# Refining an antibody against a Pseudoflavonifractor thioesterase domain

The target was a thioesterase domain-containing protein from Pseudoflavonifractor sp. An184, and the binder was an antibody Fv.

Target sequence: MTDYLPIWMWIPHILCALGAEGPGLLAGRFYGTLNGKQKERGAETSMDESTPVNLKPLECRSNRPHQFSTANGIFVTKIEPGRAEGFLQVTRDSLNPHGKVHGGALAALADTVGGNCACARGRSCVTASQSMEFLRPAEGPYITCVATPKKEGHTLSVIQVELSNAEGKLVATGTFTFFMMDQW

Starting antibody: VH: EVQLVESGGGVVQPGRSLRLSCAASGFIFSRYQMHWVRQAPGKGPEWVAVIVFGNRVKHSADSVKGRFTISRDNSFNTLYLQMNSLGPEDTAVYYCARRKFESPLVKTNEDFDFWGQGTLVTVSS VL: QSVLTQPPSVSGAPGQRVTISCTGSSSNIGEFNDVHWYQQLPGRAPKLLIFDNNKRPSGVPDRFSGSKSGTSASLAITGLQTEDEAYYYCQSWDSSIYEYVFGGGTKVTVL

Modelled complex:
Amino acid sequence: MTDYLPIWMWIPHILCALGAEGPGLLAGRFYGTLNGKQKERGAETSMDESTPVNLKPLECRSNRPHQFSTANGIFVTKIEPGRAEGFLQVTRDSLNPHGKVHGGALAALADTVGGNCACARGRSCVTASQSMEFLRPAEGPYITCVATPKKEGHTLSVIQVELSNAEGKLVATGTFTFFMMDQW
Amino acid sequence: EVQLVESGGGVVQPGRSLRLSCAASGFIFSRYQMHWVRQAPGKGPEWVAVIVFGNRVKHSADSVKGRFTISRDNSFNTLYLQMNSLGPEDTAVYYCARRKFESPLVKTNEDFDFWGQGTLVTVSS
Amino acid sequence: QSVLTQPPSVSGAPGQRVTISCTGSSSNIGEFNDVHWYQQLPGRAPKLLIFDNNKRPSGVPDRFSGSKSGTSASLAITGLQTEDEAYYYCQSWDSSIYEYVFGGGTKVTVL
Repeated sequence: MTDYLPIWMWIPHILCALGAEGPGLLAGRFYGTLNGKQKERGAETSMDESTPVNLKPLECRSNRPHQFSTANGIFVTKIEPGRAEGFLQVTRDSLNPHGKVHGGALAALADTVGGNCACARGRSCVTASQSMEFLRPAEGPYITCVATPKKEGHTLSVIQVELSNAEGKLVATGTFTFFMMDQW
Repeated sequence: EVQLVESGGGVVQPGRSLRLSCAASGFIFSRYQMHWVRQAPGKGPEWVAVIVFGNRVKHSADSVKGRFTISRDNSFNTLYLQMNSLGPEDTAVYYCARRKFESPLVKTNEDFDFWGQGTLVTVSS
Repeated sequence: QSVLTQPPSVSGAPGQRVTISCTGSSSNIGEFNDVHWYQQLPGRAPKLLIFDNNKRPSGVPDRFSGSKSGTSASLAITGLQTEDEAYYYCQSWDSSIYEYVFGGGTKVTVL
């Protein structure tokens, strides 16, 4: 058995769904335990009140169960204007036949985090195009992604993504173009 | 300008708990991976744990898995190590250290480029 | 014991060259695993000496050099000086256990 962290430690979407949008018996306690700072400041995540757009609903929606992203171990960890962060929990289902993280899984991580970066100013988006460069074989236990804008236009947002292994070495880069739509 | 200052070490009995802190300054704390590395007397360093993004993206060495929890508070630029069920094998100087993500634009990628002074943890009866 | 194997000691006279080996496996010293070296003076924290196999941080003299070949790495100190008397550790990432791994250390003695 591999030394990957237990998957229950990587399921923030349960906490987000129950704590952000509806009552929940278990998620509220997990959310408080996993992020004790927010629990110490009260029932809500009041430390995010200074942002112009409340990004908690976007983060919660992105981490809900039974989506392509979360079903494949992809989660968003931070969204702010001009930056989004996330990760891929590597499992056997993330791997190509050579036992390395599949290029498609890396692209899906980049699309998820990149899209949240594009939406970080209160508009929804859909992916129009992407390009990826795979620089180094990727392996577990997780792959991280940082997305930042190259250009935030009225119709198109162009987002740079950088993917790193658990050592912090760059495994892939990409450029995503998102078609911007109405508010989310 | 970069500073990492560990605290919270001391003498504890086996089975007890201890919480270490590391105060960071002089860099964008949230942009760095933060680590704990320990060194037992007369031995080489042993990596303990890393925290990468928030308190969700992290992992630890098998030797401390389930007993030690790494965490960070980016608003106070502080790294923590909660150590439970301590045994004599955990006696060491505990260092906090930082690592930078590799950048495609800058080819200088220094590994553990800055270490704190360390804090001593002694587990004895 | 240590995942990376180093000789326990090496020695040399002032001005001489010494080398320190670091031996691992394909999971920790391989094509995509970089080796880093640290110098530790008594009572001090380790200090980064060589990173990414052969690169020097600012302030490290060019008489320190590193190399990697196969599943082994080497640190060379030329023009050995008395202040080089210290412990030296190699370090890498082990992709099979997902841990940063260190060598047991090599004491350099200046005669």

The site spanned several target strands and two loop segments, Leu135 to Pro141 and Ala166 to Leu170. In the starting model, heavy-chain CDR-H2 lay against the strands around the target's Tyr142, while CDR-H3 and the light chain met the loops. Residues are numbered sequentially along each chain, rather than by an antibody convention.

All structures and binding effects described here were computed, and none has been tested experimentally. Each round made one edit to the current lead, the best design up to that point.

## Round 1: Heavy-chain Val57Ala

Heavy-chain Val57Ala scored far below the starting design. The CDR-H2 valine had rested against the target's Phe87 and Tyr142, a natural setting for a branched hydrophobic side chain. With alanine, the antibody could not be placed reliably. The shorter residue may have left that aromatic patch unfilled, and valine was kept.

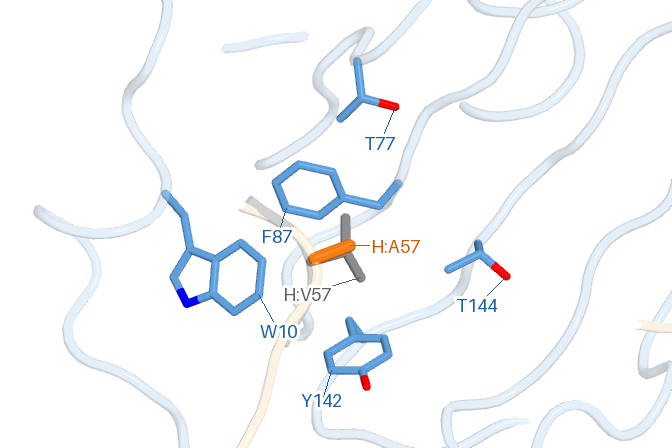
Heavy-chain Val57Ala, laid onto the earlier pose near target Phe87 and Tyr142, with the old side chain gray, the new one orange and target residues blue. Only one of the repeated predictions is pictured each time, with dashes for its possible hydrogen bonds; the text counts only contacts that most of the models share.

## Round 2: Heavy-chain Arg56Met

Heavy-chain Arg56Met was strongly disfavored by the calculation. This CDR-H2 arginine had touched the target's Thr77 and formed a salt bridge with its Glu59, although it also sat near the target's positive Lys56. Methionine kept Thr77 and reached the target's Pro12, but could not pair with a charge. Heavy-chain His59 also lost its hydrogen bond and packing with target Tyr142, suggesting a wider disturbance of the loop. Arginine stayed.

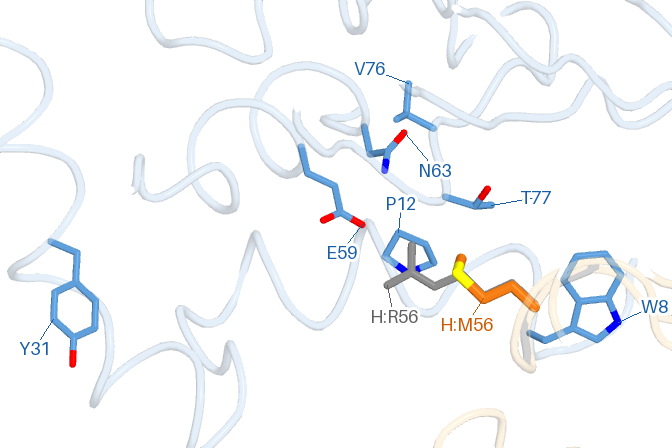
Heavy-chain Arg56Met with target Pro12, Glu59 and Thr77.

## Round 3: Light-chain Ser95Asp

Light-chain Ser95Asp was predicted to weaken binding. The serine, in CDR-L3, had only grazed the target's Glu139. Aspartate put a negative charge beside that glutamate, and repulsion was the likely cost. The edit was dropped.

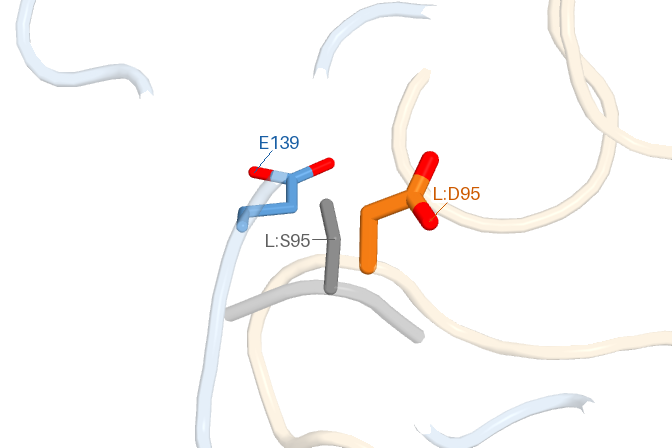
Light-chain Ser95Asp beside target Glu139.

## Round 4: Light-chain Tyr100Phe

Light-chain Tyr100Phe ranked higher and became the current lead. Both rings packed against the target's Glu167 from CDR-L3, and the only contact change was elsewhere, where heavy-chain Phe101 left target Gly168. The contacts therefore did not explain the gain. One possibility is that the tyrosine hydroxyl had been partly buried without a good partner.

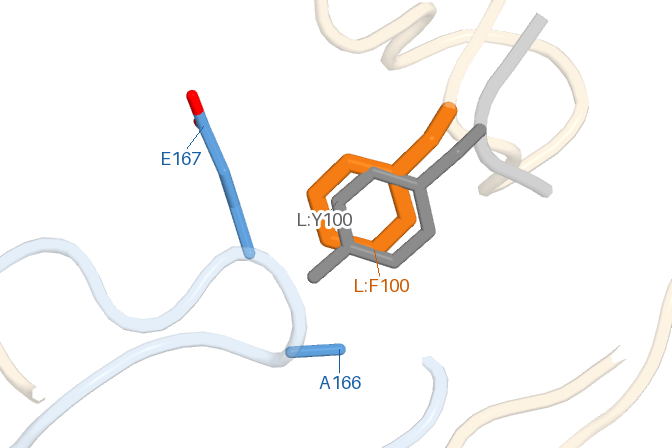
Light-chain Tyr100Phe with target Ala166 and Glu167.

## Round 5: Heavy-chain Phe53Leu

Heavy-chain Phe53Leu came out behind in the prediction. The CDR-H2 phenylalanine had covered the target's Glu85, Thr144 and Val146, whereas leucine no longer reached Val146. Elsewhere, heavy-chain Gln33 and Arg99 gained polar contacts with target Glu167, while heavy-chain Arg31 moved near the like charge of target Lys78. A broad ring probably suited this strand surface better, and phenylalanine was retained.

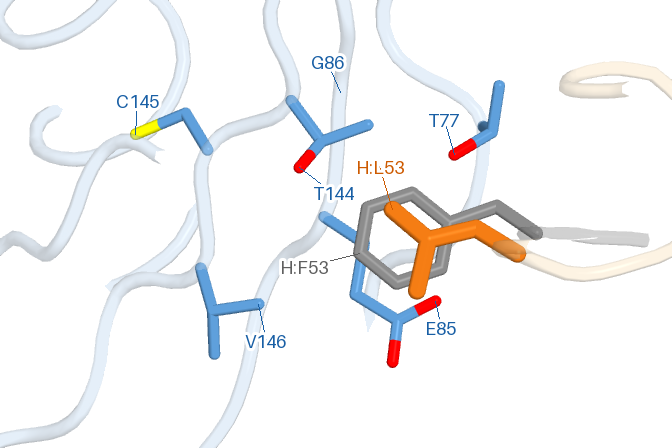
Heavy-chain Phe53Leu with target Glu85, Thr144 and Val146.

## Round 6: Light-chain Ser95Asn

Light-chain Ser95Asn scored about level with the current lead and was not adopted. Like serine, asparagine only brushed the target's Glu139. Because asparagine is close to aspartate in size but neutral, this result pointed to charge as the problem in round 3.

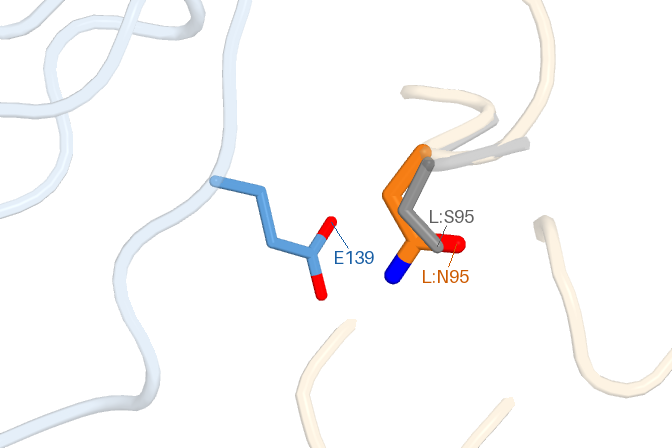
Light-chain Ser95Asn beside target Glu139.

## Round 7: Light-chain Phe32Leu

Light-chain Phe32Leu left predicted binding essentially unchanged. In the current lead, this CDR-L1 ring lay against the target's Pro137, and leucine did the same. Either hydrophobic side chain seemed able to cover the proline, so phenylalanine remained.

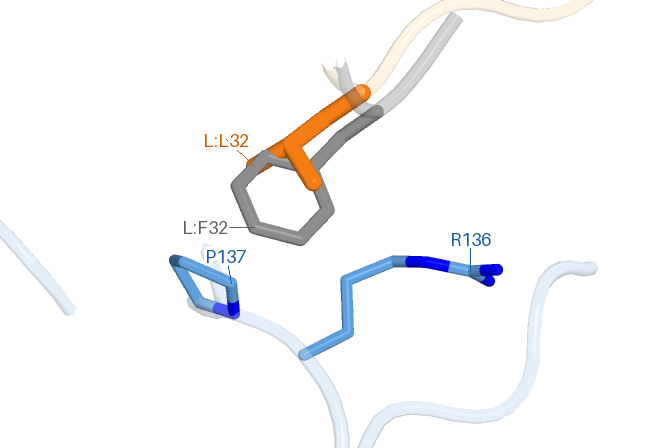
Light-chain Phe32Leu with target Arg136 and Pro137.

## Round 8: Light-chain Tyr98Trp

Light-chain Tyr98Trp ranked alongside the current lead. Tryptophan preserved the CDR-L3 tyrosine's packing on the target's Gly140 and Pro141 and added a hydrogen bond to the Gly140 backbone. A new hydrogen bond can do little more than replace one to water, which may have been the case here. Tyrosine was kept.

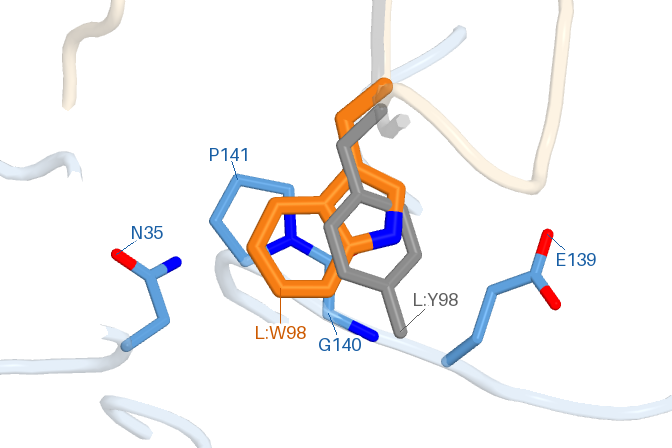
Light-chain Tyr98Trp with target Gly140 and Pro141.

## Round 9: Heavy-chain Pro104Arg

Heavy-chain Pro104Arg was predicted to strengthen binding and was carried forward. The CDR-H3 proline had packed on the target's Glu162 and Leu170. Arginine kept Leu170, reached the target's Leu135, and hydrogen-bonded to Glu162 through its own backbone.

Neighboring residues also engaged: heavy-chain Ser103 formed a hydrogen bond with target Glu162, and heavy-chain Leu105 met target Gln160. Farther away, heavy-chain Arg31 gained a salt bridge with target Glu80. Proline restricts the backbone and has no amide hydrogen to donate, so its removal may have let the loop settle against the strand.

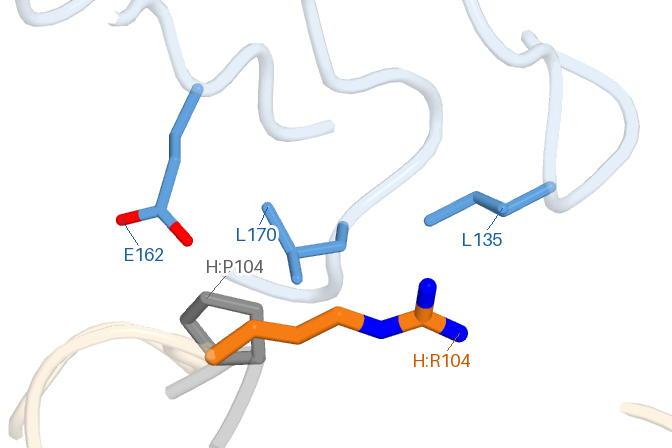
Heavy-chain Pro104Arg with target Leu135, Glu162 and Leu170.

## Round 10: Heavy-chain Arg99Ser

Heavy-chain Arg99Ser ranked far lower and was discarded. From the base of CDR-H3, arginine had hydrogen-bonded to the backbone of the target's Glu167. The serine variant gave no trustworthy binding arrangement, so the cause was uncertain. Arginine's reach, its charge near an acidic residue, or its support of the loop could each have mattered.

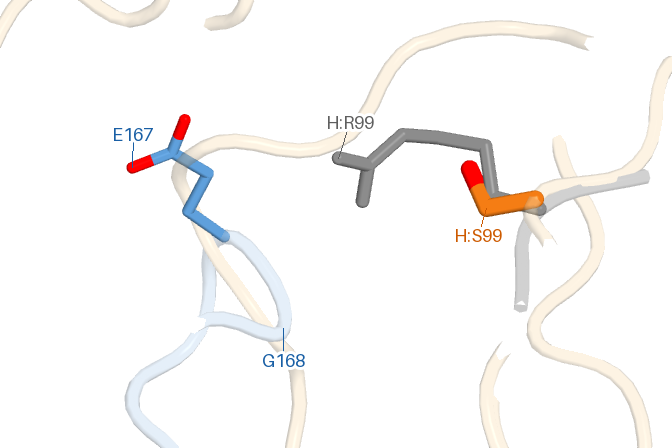
Heavy-chain Arg99Ser, laid onto the earlier pose near target Glu167 and Gly168.

## Round 11: Light-chain Tyr98Val

Light-chain Tyr98Val made little difference to the score and was not kept. Valine gave up the target's Gly140 but still touched its Pro141, while heavy-chain Phe101 regained target Gly168. With tyrosine, tryptophan and valine all comparable, modest coverage of the proline appeared sufficient.

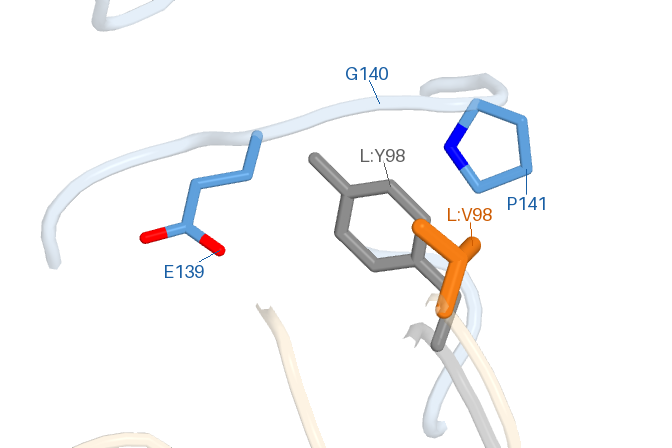
Light-chain Tyr98Val with target Gly140 and Pro141.

## Round 12: Light-chain Asp52Asn

Light-chain Asp52Asn came out roughly even in the prediction. The CDR-L2 aspartate's salt bridge with the target's Lys169 became a neutral hydrogen bond. Light-chain Asp34, which also paired with that lysine, may have supplied enough countercharge. The current lead kept its aspartate.

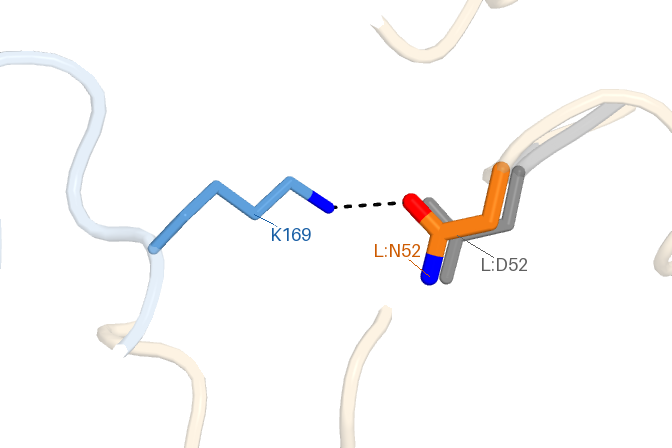
Light-chain Asp52Asn beside target Lys169.

## Round 13: Heavy-chain Arg104Val

Heavy-chain Arg104Val scored much the same as the current lead, so arginine stayed. Valine lost contact with the target's Leu135 but retained the packing on its Leu170 and the backbone hydrogen bond to its Glu162. This suggested that the gain in round 9 owed more to removing proline than to arginine's length or charge.

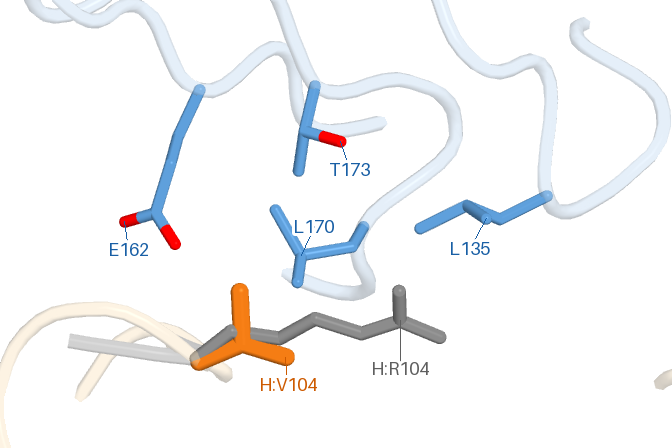
Heavy-chain Arg104Val with target Leu135, Glu162 and Leu170.

## Round 14: Heavy-chain Val52Gln

Heavy-chain Val52Gln was favored by the calculation and became the current lead. The CDR-H2 valine had simply packed on the target's Tyr142. Glutamine kept that contact, extended to the target's Thr144, and hydrogen-bonded to both Tyr142 and the backbone of target Ala166.

Heavy-chain Gln33 also bonded to the Ala166 backbone, and heavy-chain Phe101 returned to target Gly168, although heavy-chain Phe53 lost target Thr144. The longer, polar side chain probably helped by linking a strand and a loop of the target.

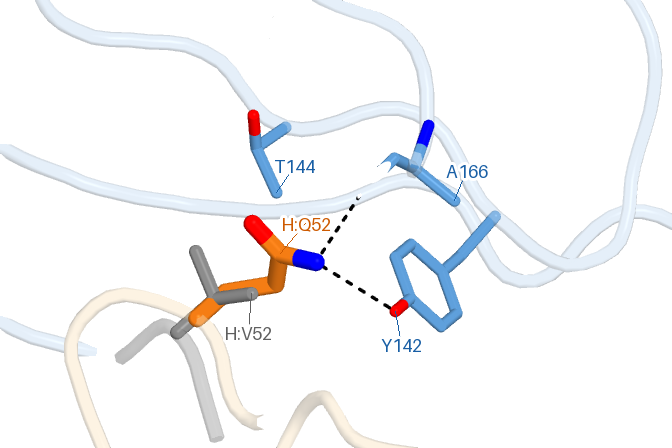
Heavy-chain Val52Gln with target Tyr142, Thr144 and Ala166.

## The resulting design

The best design combined heavy-chain Val52Gln/Pro104Arg with light-chain Tyr100Phe. It ranked far above the start, and its interface was predicted with confidence.

Final antibody: VH: EVQLVESGGGVVQPGRSLRLSCAASGFIFSRYQMHWVRQAPGKGPEWVAVIQFGNRVKHSADSVKGRFTISRDNSFNTLYLQMNSLGPEDTAVYYCARRKFESRLVKTNEDFDFWGQGTLVTVSS VL: QSVLTQPPSVSGAPGQRVTISCTGSSSNIGEFNDVHWYQQLPGRAPKLLIFDNNKRPSGVPDRFSGSKSGTSASLAITGLQTEDEAYYYCQSWDSSIYEFVFGGGTKVTVL

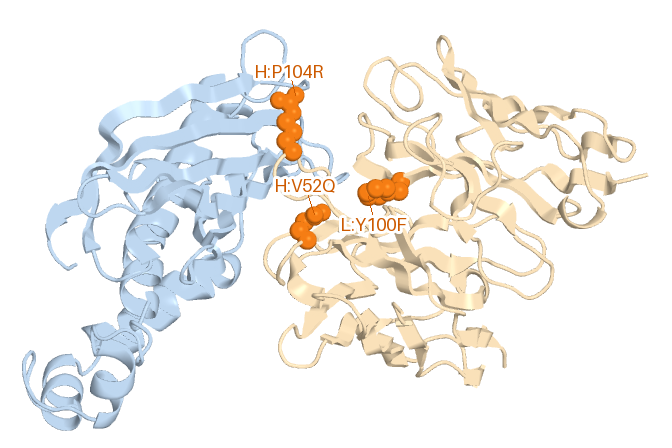
The final complex, with the target pale blue, the antibody pale orange and side chains that differ from the start shown as orange spheres.

## What the predictions favor at this site

On the target's strands, the predictions favor substantial packing from CDR-H2: heavy-chain Val57 against Phe87 and Tyr142, and heavy-chain Phe53 over Glu85 and Val146. Smaller replacements scored lower at both. Beside them, heavy-chain Gln52 offers hydrogen bonds to target Tyr142 and Ala166.

Heavy-chain Arg56 and Arg99 are best preserved, though only one replacement was tried for each and their roles remain uncertain. In the final model, Arg56 had traded its salt bridge for a hydrogen bond to the target's Met9 backbone, and Arg99 showed no direct contact.

In CDR-H3, the predictions favor a backbone free to hydrogen-bond with target Glu162, with arginine or valine rather than proline at heavy-chain position 104. Heavy-chain Glu102, never varied, held the backbone of target Gly168 and Leu170 in both the starting and final models.

On the light chain, phenylalanine is preferred to tyrosine at position 100, against target Glu167. Positions 32 and 98 accepted different hydrophobic side chains over the target's prolines, and position 52 accepted a neutral partner for target Lys169. A negative charge at light-chain position 95, beside target Glu139, is best avoided.